# A nanobody against a Mytilus C-type lectin

The binder covers a surface of C-type lectin superfamily 17 member A, from Mytilus, where a helix bearing aromatic and aliphatic side chains lies beside loops that mix hydrophobic and charged residues. Every structure and outcome here is a computed prediction, and none comes from an experiment.

Target sequence: MGLIYAVLFAGLYITVSEGCIDGWVQHNDMCYFLSHDKATWYEALAVCSSVFGTLAEPSSADLQNFLVSQIPKNSSFPHQHFKYWIGISDVFKETHWMFISTQQLVSKTFWYPGEPNNNIATGLDNTDEDCVLFNWDGKGSWNDFSCTSRYLFICQKEDADVNVIG

Starting nanobody: QVQLVESGGGLVQAEGSLRLSCLVSGDPGNVYEWGWYRQAPGKQREFVARIIILGIIGYADSVRGRFTISKDNSKKTLYLQMGSLQPEDTAVYYCRLLNRYDYWGQGTQVTVSS

Predicted complex (target, then binder):
Amino acid sequence: MGLIYAVLFAGLYITVSEGCIDGWVQHNDMCYFLSHDKATWYEALAVCSSVFGTLAEPSSADLQNFLVSQIPKNSSFPHQHFKYWIGISDVFKETHWMFISTQQLVSKTFWYPGEPNNNIATGLDNTDEDCVLFNWDGKGSWNDFSCTSRYLFICQKEDADVNVIG
Amino acid sequence: QVQLVESGGGLVQAEGSLRLSCLVSGDPGNVYEWGWYRQAPGKQREFVARIIILGIIGYADSVRGRFTISKDNSKKTLYLQMGSLQPEDTAVYYCRLLNRYDYWGQGTQVTVSS
Repeated sequence: MGLIYAVLFAGLYITVSEGCIDGWVQHNDMCYFLSHDKATWYEALAVCSSVFGTLAEPSSADLQNFLVSQIPKNSSFPHQHFKYWIGISDVFKETHWMFISTQQLVSKTFWYPGEPNNNIATGLDNTDEDCVLFNWDGKGSWNDFSCTSRYLFICQKEDADVNVIG
Repeated sequence: QVQLVESGGGLVQAEGSLRLSCLVSGDPGNVYEWGWYRQAPGKQREFVARIIILGIIGYADSVRGRFTISKDNSKKTLYLQMGSLQPEDTAVYYCRLLNRYDYWGQGTQVTVSS
């Protein structure tokens, strides 16, 4: 819950909402939502878009570490890690990993050792798009996986905008 | 039941243009991807162009700048406008529609002569 102000100006109310809405966590000028339901990568992208966001795009070690810190621990099975779709895929060009929001190649990567492998065992018909799962190892490492598989997901959006209420 | 029918293939001279169409019959529901793929003899099927959800478009590098994918929802038709065609573009072109199910058309032959 963010801090909300109301400022009167010439018969207009300006509300300034600070921080993220309930259920979202703040890091710098962005809000992040870790889903509770699983979806395909396509469905996850649509859900994030419906709230004016996108899938998370962890581009720095700082953001990597923050997102890992927000993931619930599996106290019953501590070696089983919750895995999340993020906004990186090769749907635009096979084997070229790009941020979905900008279609720019990802330059700083956090692959789990030996990844990406594009599920090499399926090389007979290489028409499946691959998408990136976050937290494969519990430390935020990335793994590539079929975009039609169902996993949790992380949305991102800019924190609350200044609203003008008349 | 969803079915896909490609049309518009044929023989064309190098540097020529061709427009492929893919008519969708049935109700596809919420579509993850509308796509064009191609397969030359002795090669694996390869990605050419796709429109995924939110209208996001991707192209293979080999066709970027020469081919344009589009769709007309009212006609339930996916298009591939192919320009500056080269002999290397010779292949069977397949329309793909991906939702919870993965649908493919039977393909249309494109042959580019020098």

Numbering is sequential along each chain and follows no antibody scheme. Each round edits the best design so far and is judged against it.

## The helix and nearby charges

Problem: What is the predicted verdict on changing binder isoleucine 53 to methionine?

Solution: Strongly detrimental, so the edit is dropped. Ile53, in the binding loop CDR2, rests against target Tyr42, Leu45 and Ala46, whereas the variant cannot be placed reliably. This stretch of helix may prefer a compact, branched side chain to a long, flexible one.

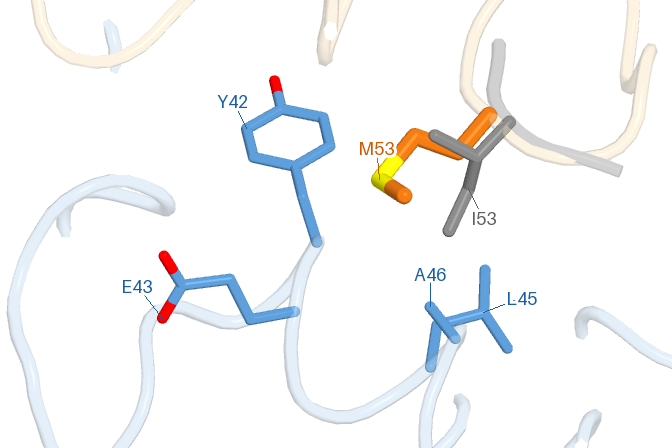
Isoleucine 53 to methionine, with the old side chain gray, the new one orange, and target Tyr42, Glu43, Leu45 and Ala46 blue. Only one of the repeated predictions is pictured each time, with dashes for its possible hydrogen bonds; the text follows the consensus of the predictions, so the two can differ.

Problem: Is tighter binding predicted after changing binder isoleucine 53 to tyrosine and arginine 96 to asparagine?

Solution: No, predicted binding is far weaker, and both edits are discarded. Arg96, in CDR3, forms a salt bridge with target Glu129 and a hydrogen bond to the Thr127 backbone. The variant has no dependable pose. Lost charge or tyrosine crowding the helix could be responsible.

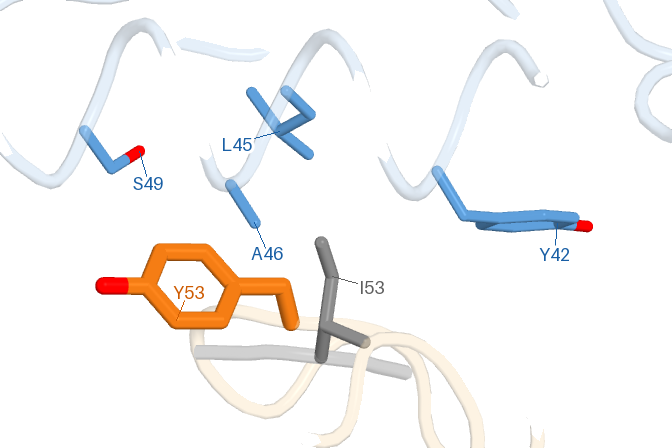
Isoleucine 53 to tyrosine, beside target Tyr42, Leu45, Ala46 and Ser49.

Problem: Is binder arginine 100 to aspartate predicted to be better, worse or a tie?

Solution: Better, and the edit is kept. Arg100, in CDR3, has no steady partner, while Asp100 forms a salt bridge with target Arg150. Binder Arg96 also gains one with target Asp128. These attractions seem to outweigh placing aspartate near the target's negative Glu43.

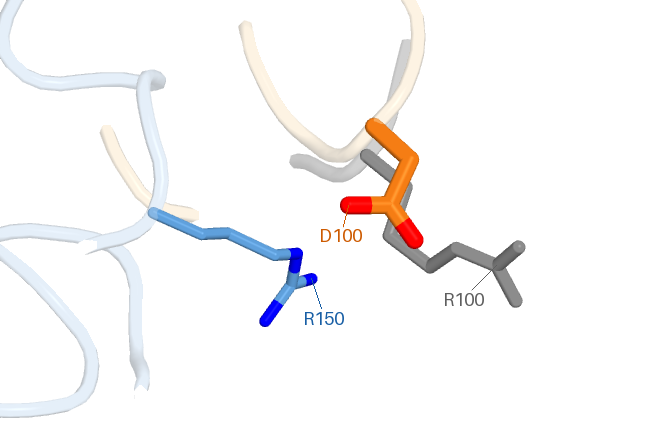
Arginine 100 to aspartate, beside target Arg150.

## Between the helix and the loops

Problem: What verdict is expected for binder isoleucine 52 to methionine?

Solution: Strongly detrimental, so isoleucine stays. This CDR2 residue lies against target Trp41 and Tyr42, and with methionine the binder's placement becomes uncertain. Both side chains are hydrophobic, which suggests that shape matters here.

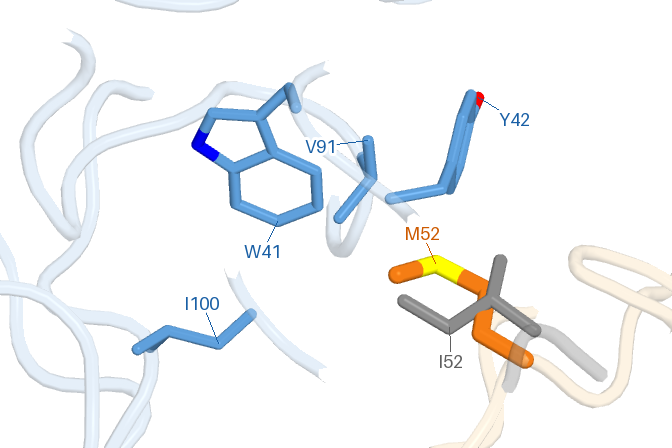
Isoleucine 52 to methionine, among target Trp41, Tyr42, Val91 and Ile100.

Problem: Does changing binder glutamate 33 to threonine tighten predicted binding?

Solution: No, it is essentially unchanged, and the edit is not kept. Glu33, in CDR1, sits near the like charge of target Glu129. Threonine removes that pairing and touches target Tyr42, but binder Leu98 loses its own contact with that ring. Gain and loss may cancel.

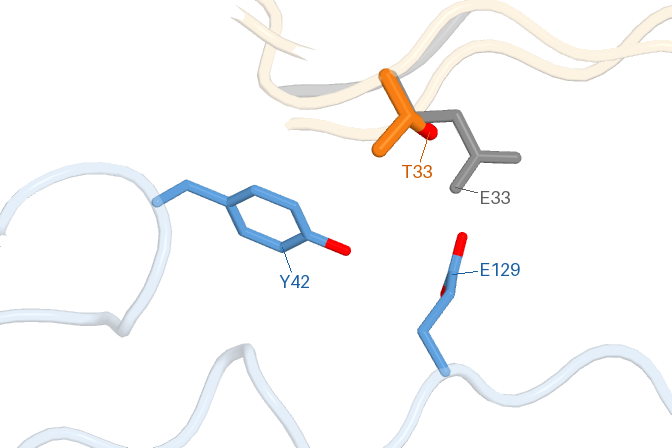
Glutamate 33 to threonine, with target Tyr42 and Glu129.

Problem: Does the prediction tag binder arginine 50 to histidine as better, worse or a tie?

Solution: Far worse, so arginine remains. From CDR2, Arg50 hydrogen-bonds to the backbone of target Val91 and forms a salt bridge with Glu129. The variant yields no reliable complex. Histidine, shorter and mostly uncharged, probably cannot serve both partners.

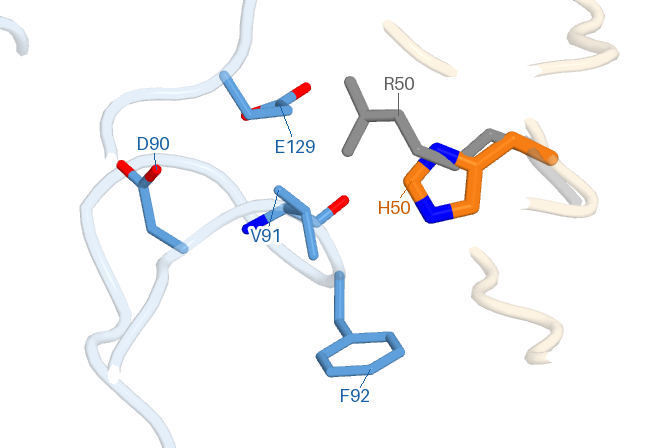
Arginine 50 to histidine, near target Asp90, Val91, Phe92 and Glu129.

Problem: What is the computed verdict on binder glutamate 33 to threonine together with isoleucine 53 to lysine?

Solution: Strongly detrimental, and neither is retained. No trustworthy pose emerges. Thr33 alone is neutral, which points to Lys53, presumably because it brings a long, charged chain to the nonpolar patch at target Tyr42, Leu45 and Ala46.

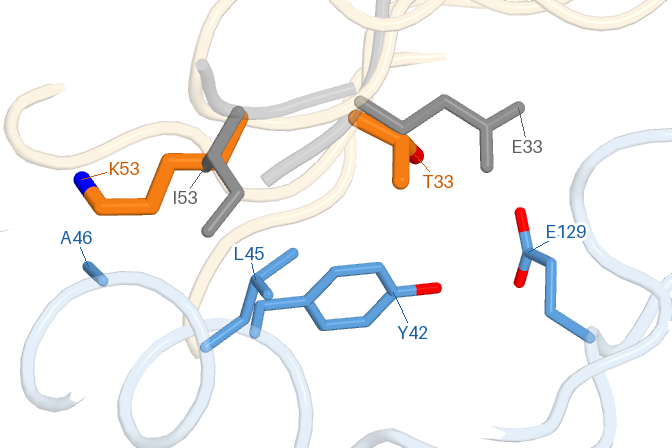
Isoleucine 53 to lysine and glutamate 33 to threonine, with target Tyr42, Leu45, Ala46 and Glu129.

Problem: Is the binder expected to hold more tightly with isoleucine 52 to proline and glycine 58 to serine?

Solution: No, expected binding is much weaker, and the pair is dropped. The variant cannot be positioned with confidence. Proline may distort CDR2 where it meets target Trp41 and Tyr42, or serine may crowd the spot where Gly58 grazes target Phe92. This round cannot separate the two.

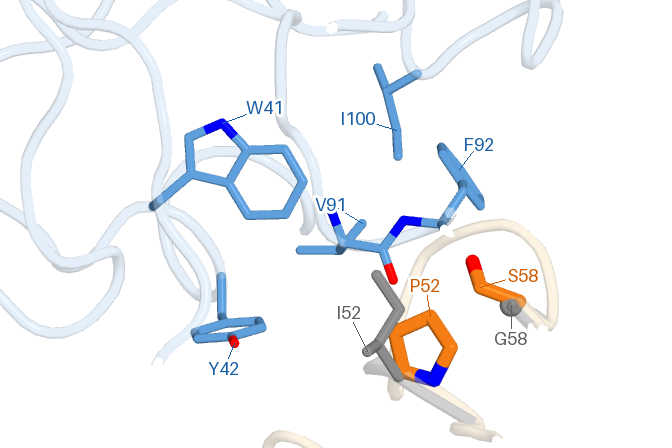
Isoleucine 52 to proline and glycine 58 to serine, laid onto the earlier design's pose near target Trp41, Tyr42 and Phe92.

Problem: Better, worse or tie: what is predicted for binder glutamate 33 to alanine with isoleucine 53 to valine?

Solution: Better, and both carry forward. Ala33 makes no steady contact but removes the negative charge near target Glu129. Val53 keeps target Tyr42 and Leu45 while giving up Ala46, and binder Arg96 loses its bridge to target Asp128. Reduced repulsion may help, yet threonine removes the same charge without benefit, so neither edit earns sole credit.

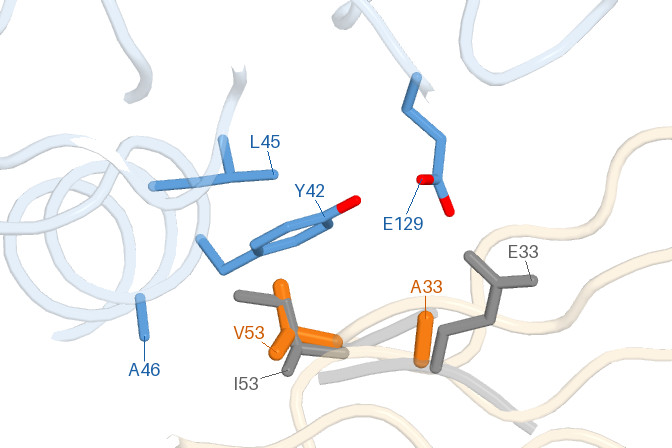
Isoleucine 53 to valine and glutamate 33 to alanine, with target Tyr42, Leu45, Ala46 and Glu129.

## The charged loops and the surroundings of target Tyr42

Problem: What is the modelled verdict on binder arginine 50 to tryptophan plus aspartate 100 to tyrosine?

Solution: Strongly detrimental, so both are rejected. Arg50 now pairs with target Glu94 as well as Glu129, and Asp100 with target Arg150. Bulky, neutral rings cannot form these salt bridges, a plausible reason why no convincing pose appears.

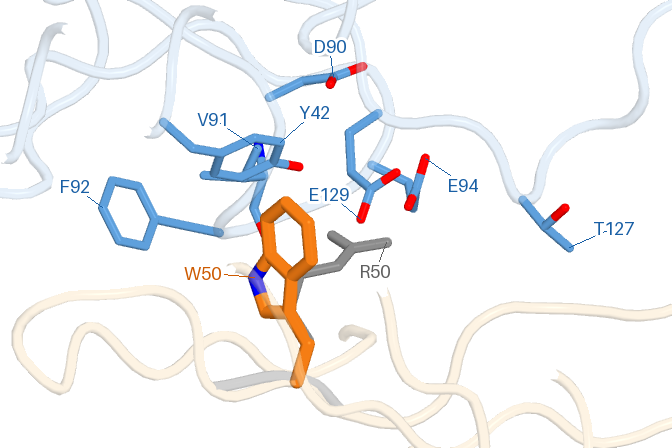
Arginine 50 to tryptophan, laid onto the earlier design's pose near target Val91, Glu94 and Glu129.

Problem: Do binder tyrosine 32 to phenylalanine and glycine 58 to leucine strengthen predicted binding?

Solution: No, they weaken it greatly and are set aside. Tyr32, in CDR1, contacts target Thr40, Tyr42, Glu43 and Thr148, with a hydrogen bond to Glu43. Phenylalanine lacks the hydroxyl, and leucine adds bulk near target Phe92. Either could matter, but the variant's pose is too uncertain to tell.

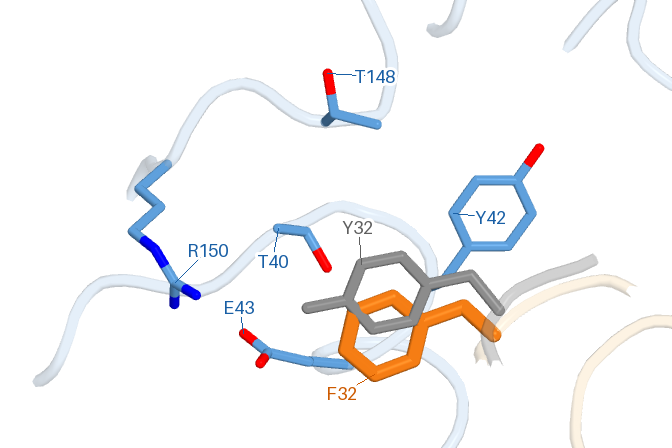
Tyrosine 32 to phenylalanine, among target Thr40, Tyr42, Glu43 and Thr148.

Problem: Are binder tyrosine 32 to arginine and leucine 98 to proline together predicted to be better, worse or a tie?

Solution: Far worse, and neither is kept. Leu98, in CDR3, shares target Tyr42 and Thr148 with binder Tyr32. The variant has no reliable placement, perhaps because it loses an aromatic ring there, or because proline constrains CDR3.

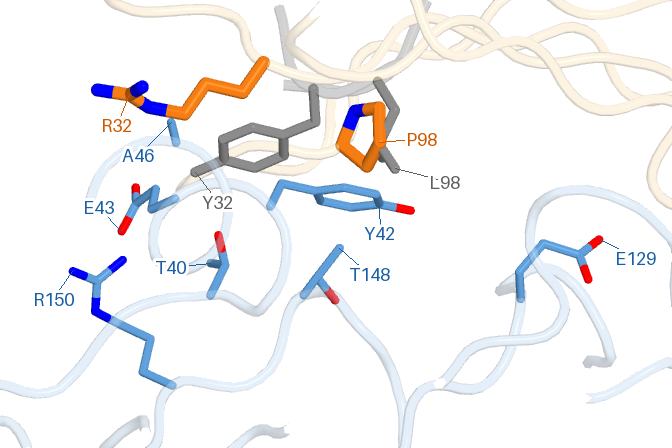
Tyrosine 32 to arginine and leucine 98 to proline, near target Thr40, Tyr42, Glu43 and Thr148.

Problem: What verdict is predicted for binder isoleucine 52 to valine with leucine 98 to isoleucine?

Solution: Strongly detrimental, so the originals stay. Both touch target Tyr42, and the variant gives no dependable contacts to compare. One edit removes a carbon and the other moves a branch, suggesting that at least one site needs a close fit.

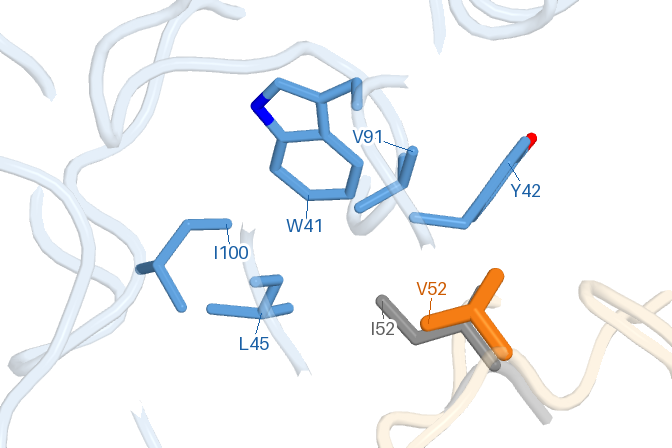
Isoleucine 52 to valine, beside target Trp41, Tyr42, Leu45, Val91 and Ile100.

## The patch around target Phe92

Problem: Is modelled binding tighter with binder isoleucine 56 to valine and leucine 98 to valine?

Solution: No, it is far weaker, and the edits are discarded. Ile56, in CDR2, leans on target Phe92 and Ile100, while Leu98 meets target Tyr42 and Thr148. The variant's placement is unresolved. Shorter side chains may leave gaps at either site.

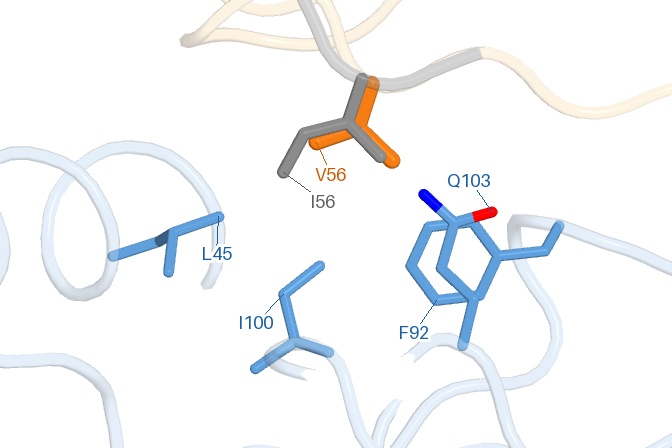
Isoleucine 56 to valine, near target Leu45, Phe92, Ile100 and Gln103.

Problem: Which predicted tag fits binder isoleucine 56 to methionine with tyrosine 59 to valine: better, worse or tie?

Solution: Better, and both are adopted. Met56 retains target Phe92 and Ile100. Also in CDR2, Tyr59 only brushes Phe92, whereas Val59 forms a backbone-to-backbone hydrogen bond with it. Binder Arg45 loses contact with target Thr127. Tyr59 makes the same backbone bond in the starting design, so the pair may help by reseating the loop, though neither edit is tested alone.

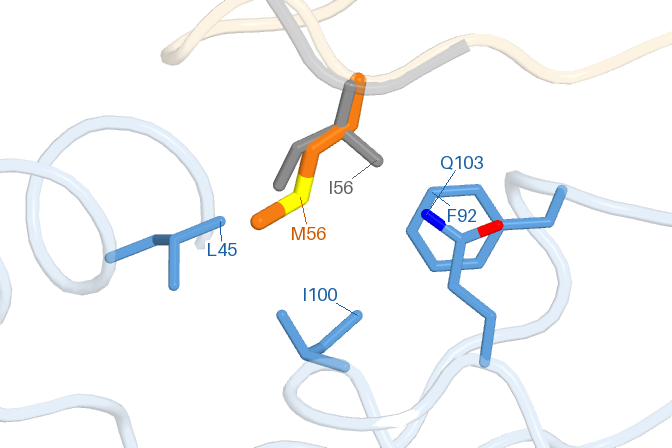
Isoleucine 56 to methionine, near target Leu45, Phe92, Ile100 and Gln103.

## The whole interface

The best design overall carries Ala33, Val53, Met56, Val59 and Asp100. It is predicted to be far better than the start, with moderate confidence in its interface.

Final sequence: QVQLVESGGGLVQAEGSLRLSCLVSGDPGNVYAWGWYRQAPGKQREFVARIIVLGMIGVADSVRGRFTISKDNSKKTLYLQMGSLQPEDTAVYYCRLLNDYDYWGQGTQVTVSS

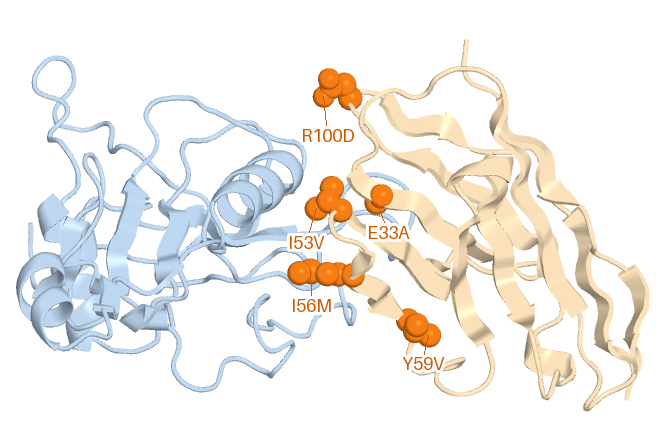
The final complex, with the target pale blue, the binder pale orange, and side chains that differ from the start as orange spheres.

On the target's helix, the predictions favor branched hydrophobic binder residues: Ile52 against Trp41 and Tyr42, valine or isoleucine at 53 against Tyr42 and Leu45, and Leu98 against Tyr42. Binder Tyr32 adds a ring and a hydrogen bond to target Glu43, although positions 32 and 98 are tested only in paired edits.

At the loops, they favor complementary charges: binder Arg50 facing target Glu94 and Glu129, binder Arg96 facing Glu129, and binder Asp100 facing Arg150. The target's Phe92 patch suits methionine or isoleucine at binder position 56 and a backbone bond from position 59. Binder Leu54 and Asp61 meet target Leu45 and Lys93 respectively, but are never varied.

The predictions argue against long, bulky or charged residues at binder position 53, and against replacing Ile52 or Arg50. Enlarging Gly58 also calls for caution, though that evidence comes only from pairs.